# Fitting a minibinder to a Bacillus Tubby C-terminal domain protein

The target, a Tubby C-terminal domain-containing protein from Bacillus: MKLYQYKWRPAYFTNPAEILDENSNCIGTIKKHYSNVFIRLLDVILEGKYFVQYQIHQQNDLIFETKAILNPFKKRQYKINYYGNDKHIEFLLIDKKMFDIVEVTSFDFDGETFHLKKAPFEWGQLTVNDELIAEWHIPLKPPFTCKFKLYNSSYENMVLFLIGIFHTYLTFK

The starting binder, 78 residues long: MSEAKKYLEELAKEGEISQATVDLIAEYFGDDELFDEVFEEAKKLKKYLPNFEDNPEIVFEEIKKLLEIQKKVKENNQ

Predicted structure:
Amino acid sequence: MKLYQYKWRPAYFTNPAEILDENSNCIGTIKKHYSNVFIRLLDVILEGKYFVQYQIHQQNDLIFETKAILNPFKKRQYKINYYGNDKHIEFLLIDKKMFDIVEVTSFDFDGETFHLKKAPFEWGQLTVNDELIAEWHIPLKPPFTCKFKLYNSSYENMVLFLIGIFHTYLTFK
Amino acid sequence: MSEAKKYLEELAKEGEISQATVDLIAEYFGDDELFDEVFEEAKKLKKYLPNFEDNPEIVFEEIKKLLEIQKKVKENNQ
Repeated sequence: MKLYQYKWRPAYFTNPAEILDENSNCIGTIKKHYSNVFIRLLDVILEGKYFVQYQIHQQNDLIFETKAILNPFKKRQYKINYYGNDKHIEFLLIDKKMFDIVEVTSFDFDGETFHLKKAPFEWGQLTVNDELIAEWHIPLKPPFTCKFKLYNSSYENMVLFLIGIFHTYLTFK
Repeated sequence: MSEAKKYLEELAKEGEISQATVDLIAEYFGDDELFDEVFEEAKKLKKYLPNFEDNPEIVFEEIKKLLEIQKKVKENNQ
């Protein structure tokens, strides 16, 4: 098991946060990004995160970008762009919410299907073929440090992508 | 002071946004009437967004109105 952490930036602050491994080495940064001031104002007034993008950078290179797709006639969707490992992969992460209080989604990546689930008072969980491969947590009280646990080292080269997915699905609201 | 600007200043006092963000937004609009128009339409949209699938047509119409205001703001900034 490997542990990663980064500070959660509240509200509409766009300053980056370092993503640290268990030895406190920075492996990347995560931040909010607004493409223009008008949509930033809209999110502030709406008290929501409808137009913000989340970006992950590694050595100043953009490797992960996401934004919500606001369509009132469909379930919530998030556009995912991944540029890591000399690839460009684009797909939609679609909310498949089970019951009123359990967040559920799935996505295909590199020939595998990943299942993400967040029940109340539990860590977010990511499974592949019924194996728990990672967990993610945001605290309800200070200190506001997001934590990511990787249980299967075969996915270590995808950590920034997986953090991006958890952050997108569980914090864009 | 415009109602929209009062709202942003209060959020900055509460630590929800930085004063730098308030200044950036105020500089961008410059016109208090358009700033307040955005504020009023966004407040209408805010009522429906938590349950947007219950009122999809209302949400769509309010988004269209906001896009029209954005167009006016861009014209004023030229």

The site centers on a greasy helical stretch of the target, including V37, F38, L41, L42, I45 and L46, with charged R40 and E47 alongside. Nearby target loops supply Y12, Y50, P72 and F73. The binder meets this surface with four helices and their connecting loops.

All structures and binding effects here come from modelling and assessing interfaces on a computer, not from measurement. Every swap is in the binder, and each variant is built on and compared with the working design, the best so far.

## Along the target's helical stretch

What does K43P do in helix 3, where the binder's lysine only grazes target I45?

Prediction: The variant underperforms in silico, and the model cannot place it reliably. Proline lacks a backbone hydrogen-bond donor, so it probably distorts a helix that carries many contacts.

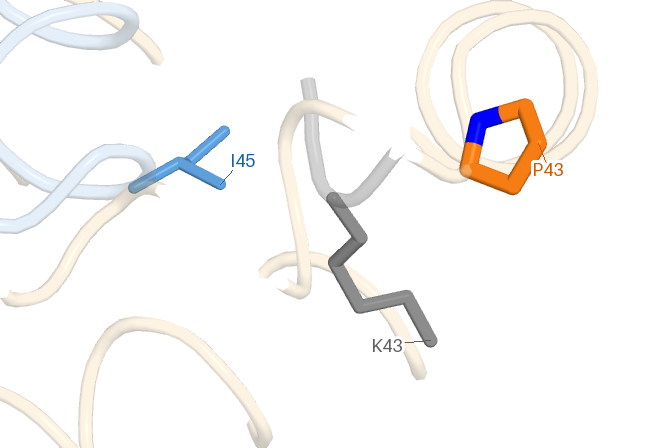
K43P near target I45, laid onto the earlier pose, with the old side chain gray, the new one orange and target residues blue. The close-ups each come from a single predicted structure, whose polar contacts are dashed; the text follows the consensus of the predictions, so the two can differ.

How does L24E fare in helix 2, where the leucine rests against target V37?

Prediction: Predicted binding is stronger, and this becomes the working design. The glutamate forms a salt bridge with target R40, suggesting that this edge of the greasy patch suits a negative charge. Elsewhere, binder E16 gains contact with target Y12 and binder F52 with target F73, while binder Y7 loses its hydrogen bond to target E47.

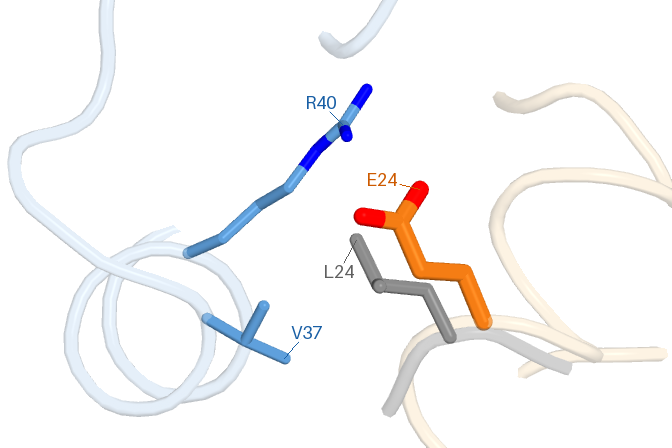
L24E with target V37 and R40.

What about Y28Q, which replaces a helix 2 ring lying against target V37 and F38?

Prediction: It underperforms badly in silico. Glutamine still reaches target V37 but loses F38, and a new contact between binder Y7 and target I45 does not compensate. A flexible, polar side chain is probably a poor substitute for a ring beside that phenylalanine.

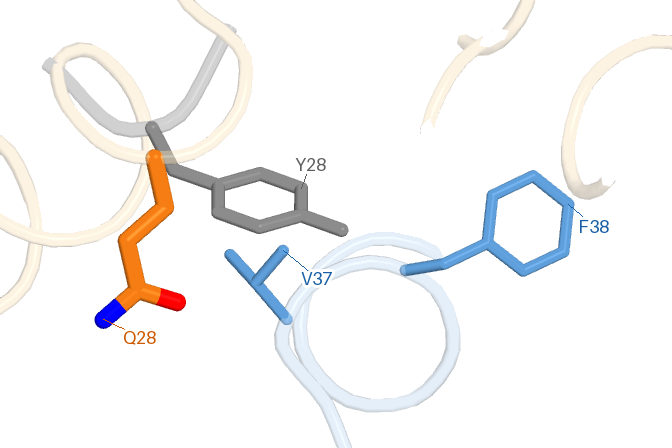
Y28Q with target V37 and F38.

How does I25V affect a helix 2 position touching target V37 and L41?

Prediction: Binding is predicted to weaken. Valine keeps both partners, but contacts shift elsewhere: binder V38, for example, loses target L41, while binder Y7 gains target I45. Being one carbon smaller, valine may fill the space less snugly.

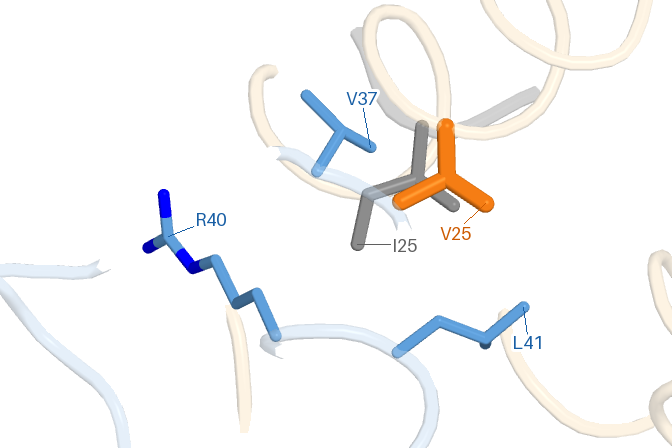
I25V with target V37, R40 and L41.

## Around target F38, L41 and I45

What happens with L8I, A42R, F52M and L66Y together? The original residues contact, in order, target L41, I45, the P72–F73 pair and L42.

Prediction: Predicted binding is much weaker, with no dependable binding arrangement. Arginine puts bulk and charge where alanine met a hydrophobic surface, a plausible problem, though any of the four swaps could contribute.

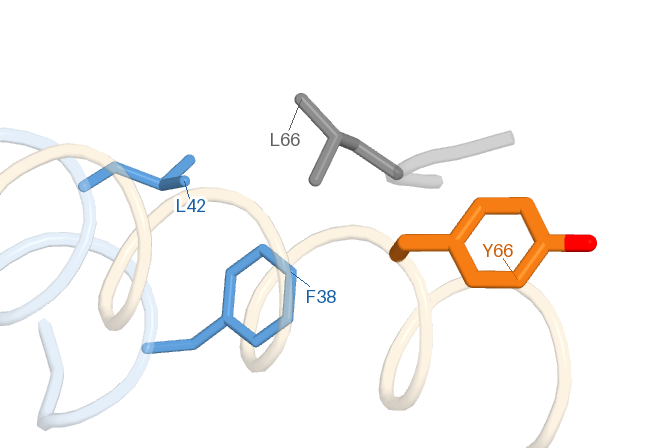
L66Y with target F38 and L42, laid onto the earlier pose.

And L8M, F29A, K43I and L45I? Binder L8 touches target L41, binder F29 covers target F38 and L41, binder K43 brushes target I45, and binder L45 meets target L46.

Prediction: This set underperforms by a wide margin in silico, and its position on the target is uncertain. Removing the ring at binder position 29 could leave a hollow in the interface, but that swap is not tested alone.

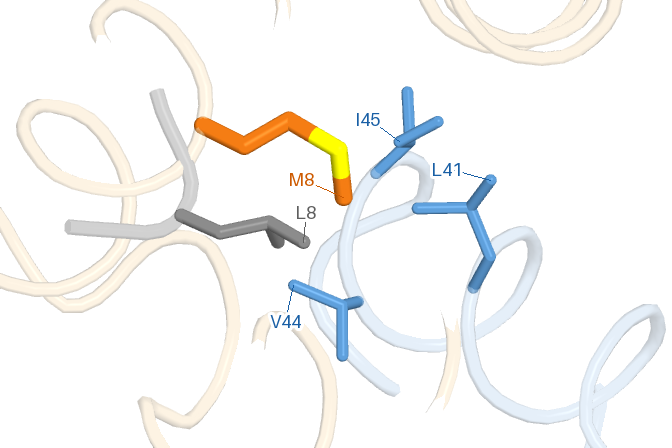
L8M with target L41, V44 and I45, laid onto the earlier pose.

What comes of I17L, V38T and Q70H? The binder's loop isoleucine sits against target Y12, its valine against target F38 and L41, and its glutamine against target F38.

Prediction: The trio outperforms the working design in silico and replaces it. Binder T38 and H70 keep the old partners, binder L17 only skims target Y12 and F13, and binder T21 loses its hydrogen bond to target R40. Histidine may suit the aromatic target F38, but the contacts do not explain the gain.

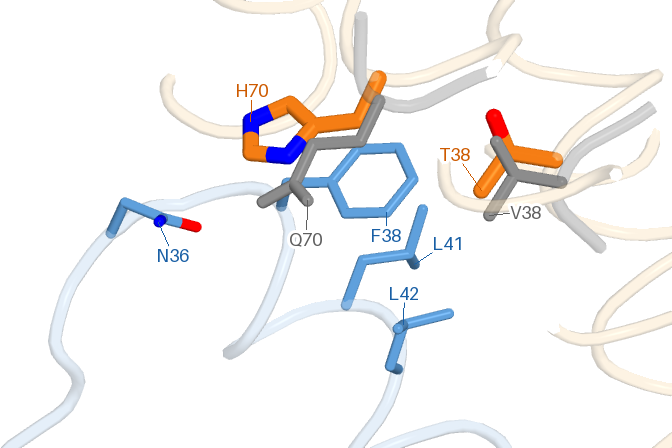
V38T and Q70H with target N36, F38, L41 and L42.

How do Y7E, L8F, E16F and P50A fare? Binder Y7 grazes target V44 and I45, binder L8 contacts target L41 and V44, and binder P50 lightly touches target Y50. Binder E16 lies against target A11 and Y12, sharing a backbone hydrogen bond with the latter.

Prediction: Predicted binding falls sharply, and the model finds no convincing complex. A new charge and a bulkier neighbor in helix 1 may fit the hydrophobic surface poorly, although the loop swaps could matter too.

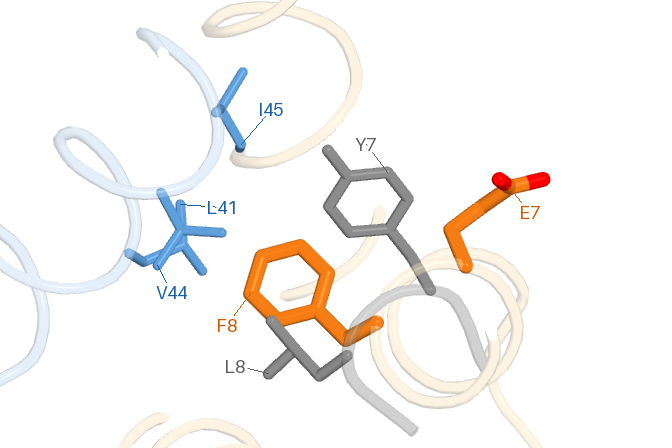
L8F and Y7E with target L41, V44 and I45.

What follows from L17V, F39T, A42S and L66I? Binder L17 skims target Y12 and F13, binder F39 and A42 both meet target I45, and binder L66 touches target L42.

Prediction: The variant strongly underperforms in silico and cannot be placed with confidence. Both changed partners of target I45 now carry small polar side chains, which may give it too little hydrophobic cover. The individual effects remain unknown.

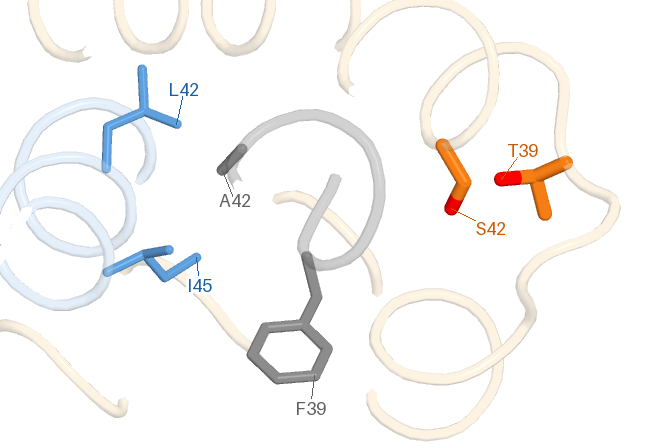
A42S and F39T with target L42 and I45, laid onto the earlier pose.

## Helices 3 and 4 and the target's L70–F73 loop

What do Y7F, F39Y, F52I and I63L do together? Binder Y7 grazes target V44 and I45, binder F39 contacts target I45, binder F52 meets target P72 and F73, and binder I63 has no consistent partner.

Prediction: Predicted binding strengthens, so all four swaps enter the working design. Binder F7 and Y39 both rest on target I45, and binder I52 keeps target P72 but lets go of F73. Binder L63 and the unchanged L49 now reach target L70, among other gains. Broader hydrophobic contact may explain the result, though no single swap can claim it.

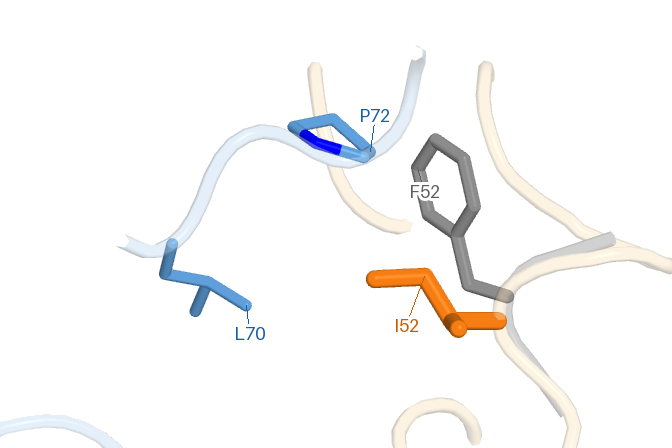
F52I with target L70 and P72, the old binder laid onto the new pose.

What about T21D, I69L and H70F? Binder T21 lightly touches target R40, while binder I69 grazes target F38 and binder H70 sits against it.

Prediction: In silico performance is about level, so the working design stays. Binder D21 makes a salt bridge with target R40, binder L69 settles against target F38, and binder F70 meets target N36 and F38. These contacts look favorable but bring no clear net benefit.

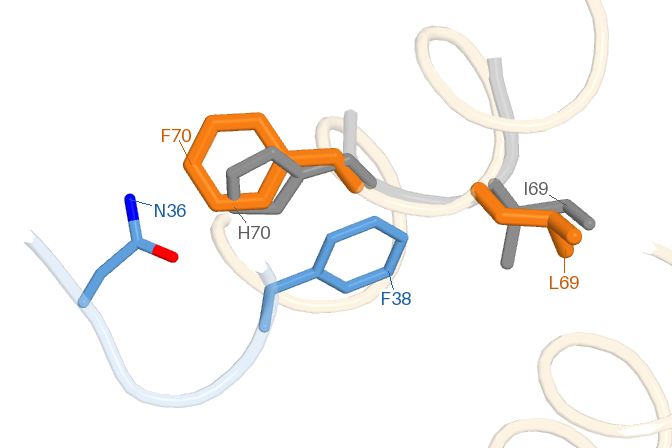
H70F and I69L with target N36 and F38.

How do L17M, A42V, L49K and P56E play out? Binder L17 skims target Y12 and F13, and binder A42 meets target I45. Binder L49 contacts target L46, Y50 and L70, and binder P56 lies against target P72 and F73.

Prediction: Far weaker binding is predicted, with no reliable placement. Two of the swaps put charges into hydrophobic contacts, where shedding water is costly. That is a likely contributor, though it is not isolated.

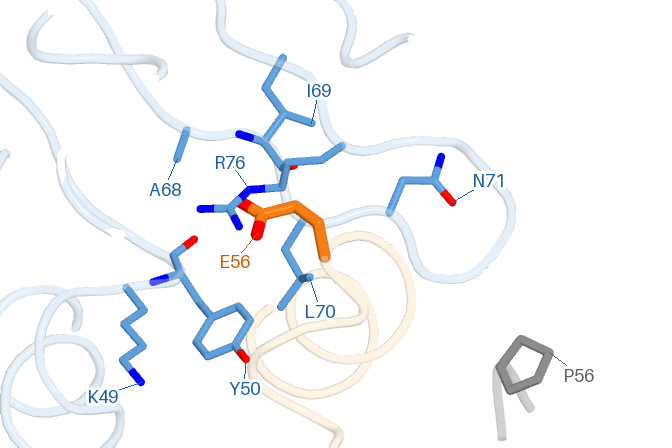
P56E with target residues including Y50, L70, N71 and R76, laid onto the earlier pose.

What does A42M do alone, replacing the helix 3 alanine against target I45?

Prediction: It underperforms in silico. Methionine reaches target F38, L41, L42 and I45, but binder T38 loses target L41 and binder L66 loses target L42. The longer side chain seems to displace its neighbors, so extra contacts at one position need not improve the whole fit.

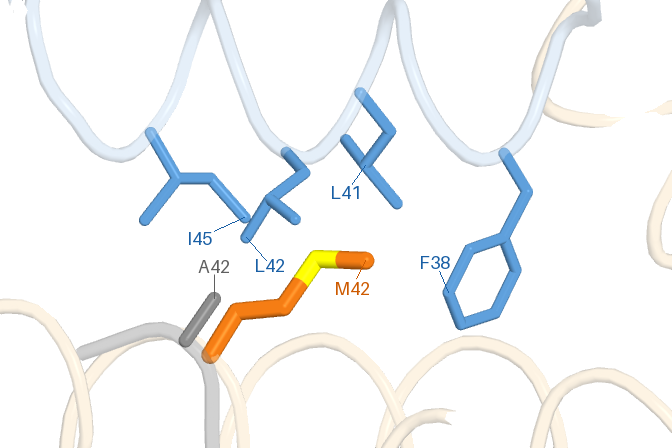
A42M with target F38, L41, L42 and I45.

What happens with G15L, Y28S, P56F and L63W? The backbone of binder G15 hydrogen-bonds to target R9. Binder Y28 covers target V37 and F38, binder P56 meets target P72 and F73, and binder L63 touches target L70.

Prediction: Predicted binding is much weaker, and the complex is poorly defined. Losing the ring at binder position 28 echoes Y28Q, but the three bulkier replacements may also cause crowding.

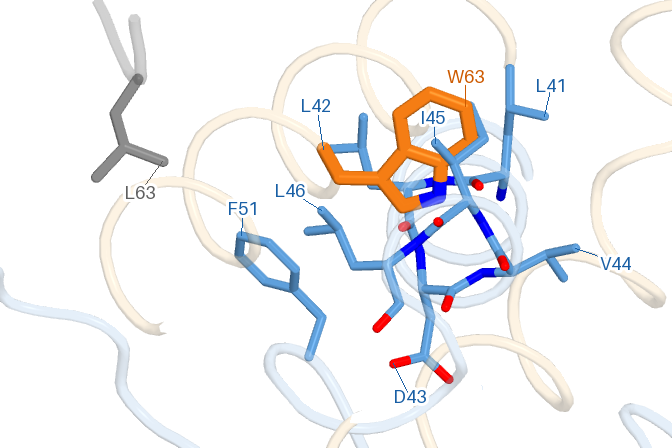
L63W with target residues including L42, I45, L46 and F51, laid onto the earlier pose.

And L8E, F29I, F35S and P56Y? Binder L8, F29 and F35 all contact target L41, with F29 also reaching target F38. Binder P56 rests on target P72 and F73.

Prediction: The combination underperforms heavily in silico, without a trustworthy placement. Making the partners of target L41 charged, smaller or polar plausibly dismantles its hydrophobic surroundings, though P56Y may share the blame.

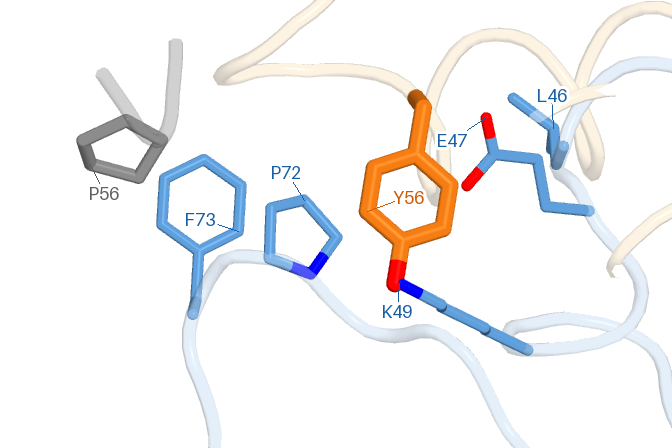
P56Y with target residues including L46, E47, P72 and F73, laid onto the earlier pose.

## The rim at target Y12, E47 and R40

How does L11Q fare in helix 1, where the leucine touches target Y12?

Prediction: Predicted binding is essentially unchanged, and the swap is not kept. Glutamine contacts target V44 instead, as do binder F7 and L8. The new contacts may offset the lost one.

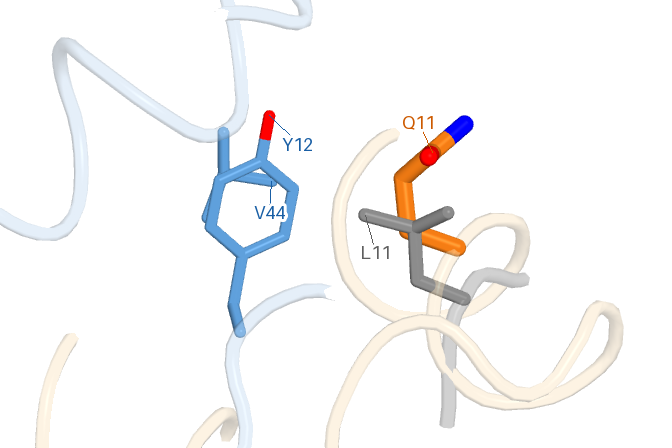
L11Q with target Y12 and V44.

What comes of F29A, K46M and P56S? Binder F29 covers target F38 and L41, and binder P56 meets target P72 and F73. Binder K46 lies along target L46 and E47, forming a salt bridge with the glutamate.

Prediction: Binding is predicted to be far weaker, and no dependable arrangement emerges. Methionine cannot form the salt bridge, and the other swaps remove hydrophobic surface. Any of these losses could be responsible.

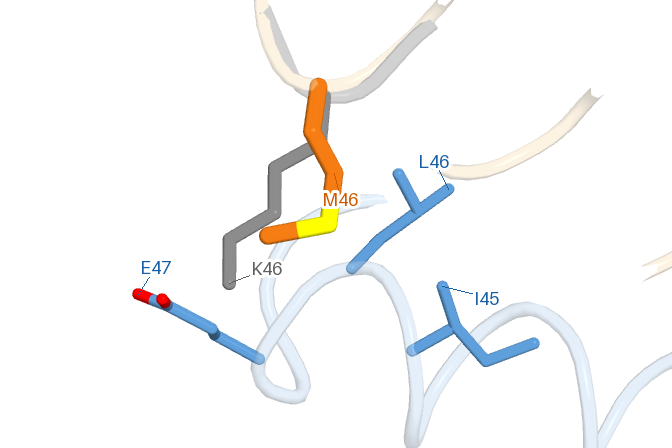
K46M with target I45, L46 and E47.

What does T21W do in helix 2, where the threonine just brushes target R40?

Prediction: This variant underperforms the working design in silico. Tryptophan lies against target R40 and V44, and binder L17 also gains target V44. The contacts do not explain the decline, though so large a ring may disturb the neighboring fit.

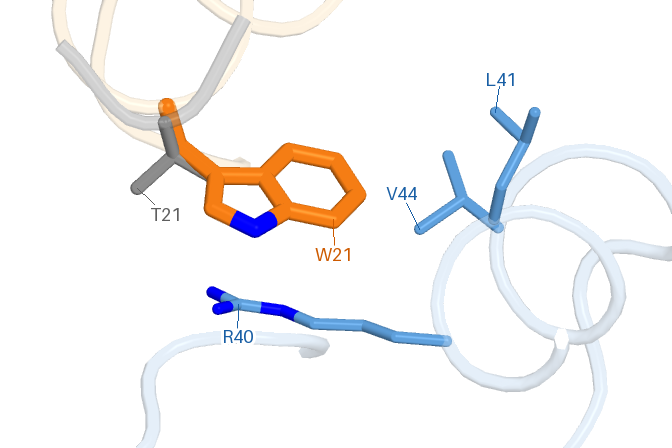
T21W with target R40, L41 and V44.

## What this target wants from a binder

The best design carries Y7F, I17L, L24E, V38T, F39Y, F52I, I63L and Q70H. It far outperforms the start in silico, and its interface is modelled with confidence.

Its sequence: MSEAKKFLEELAKEGELSQATVDEIAEYFGDDELFDETYEEAKKLKKYLPNIEDNPEIVFEELKKLLEIHKKVKENNQ

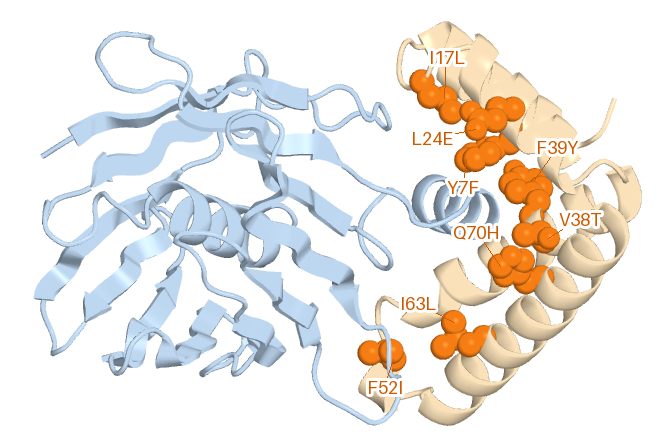
The final complex, with the target pale blue, the binder pale orange and side chains that differ from the start as orange spheres.

The predictions favor close hydrophobic cover of target V37, F38 and L41. Single swaps support an aromatic ring at binder position 28 and isoleucine over valine at 25. Binder L8, F29 and F35 complete that cover, joined by T38 and H70, though the evidence for these comes from contacts and combined swaps. At target I45, the favored arrangement is rings at binder positions 7 and 39 with a small alanine at 42.

Toward the target's L70–F73 loop, the best model uses nonpolar binder L49, I52, P56, V59, F60 and L63, while binder L66 covers target L42. Every variant replacing binder P56 does much worse in silico, but always with other swaps present.

At the rim, the predictions favor glutamate over leucine at binder position 24, although its salt bridge to target R40 is not a steady contact in the final model. That model retains binder K46 paired with target E47, and backbone hydrogen bonds from binder G15 and E16 to target R9 and Y12. Binder position 11 tolerates glutamine.

The predictions argue against proline at 43 in the binder's helix 3, extra bulk at its positions 21 and 42, and, more tentatively, charges or hollows within the hydrophobic center of the interface.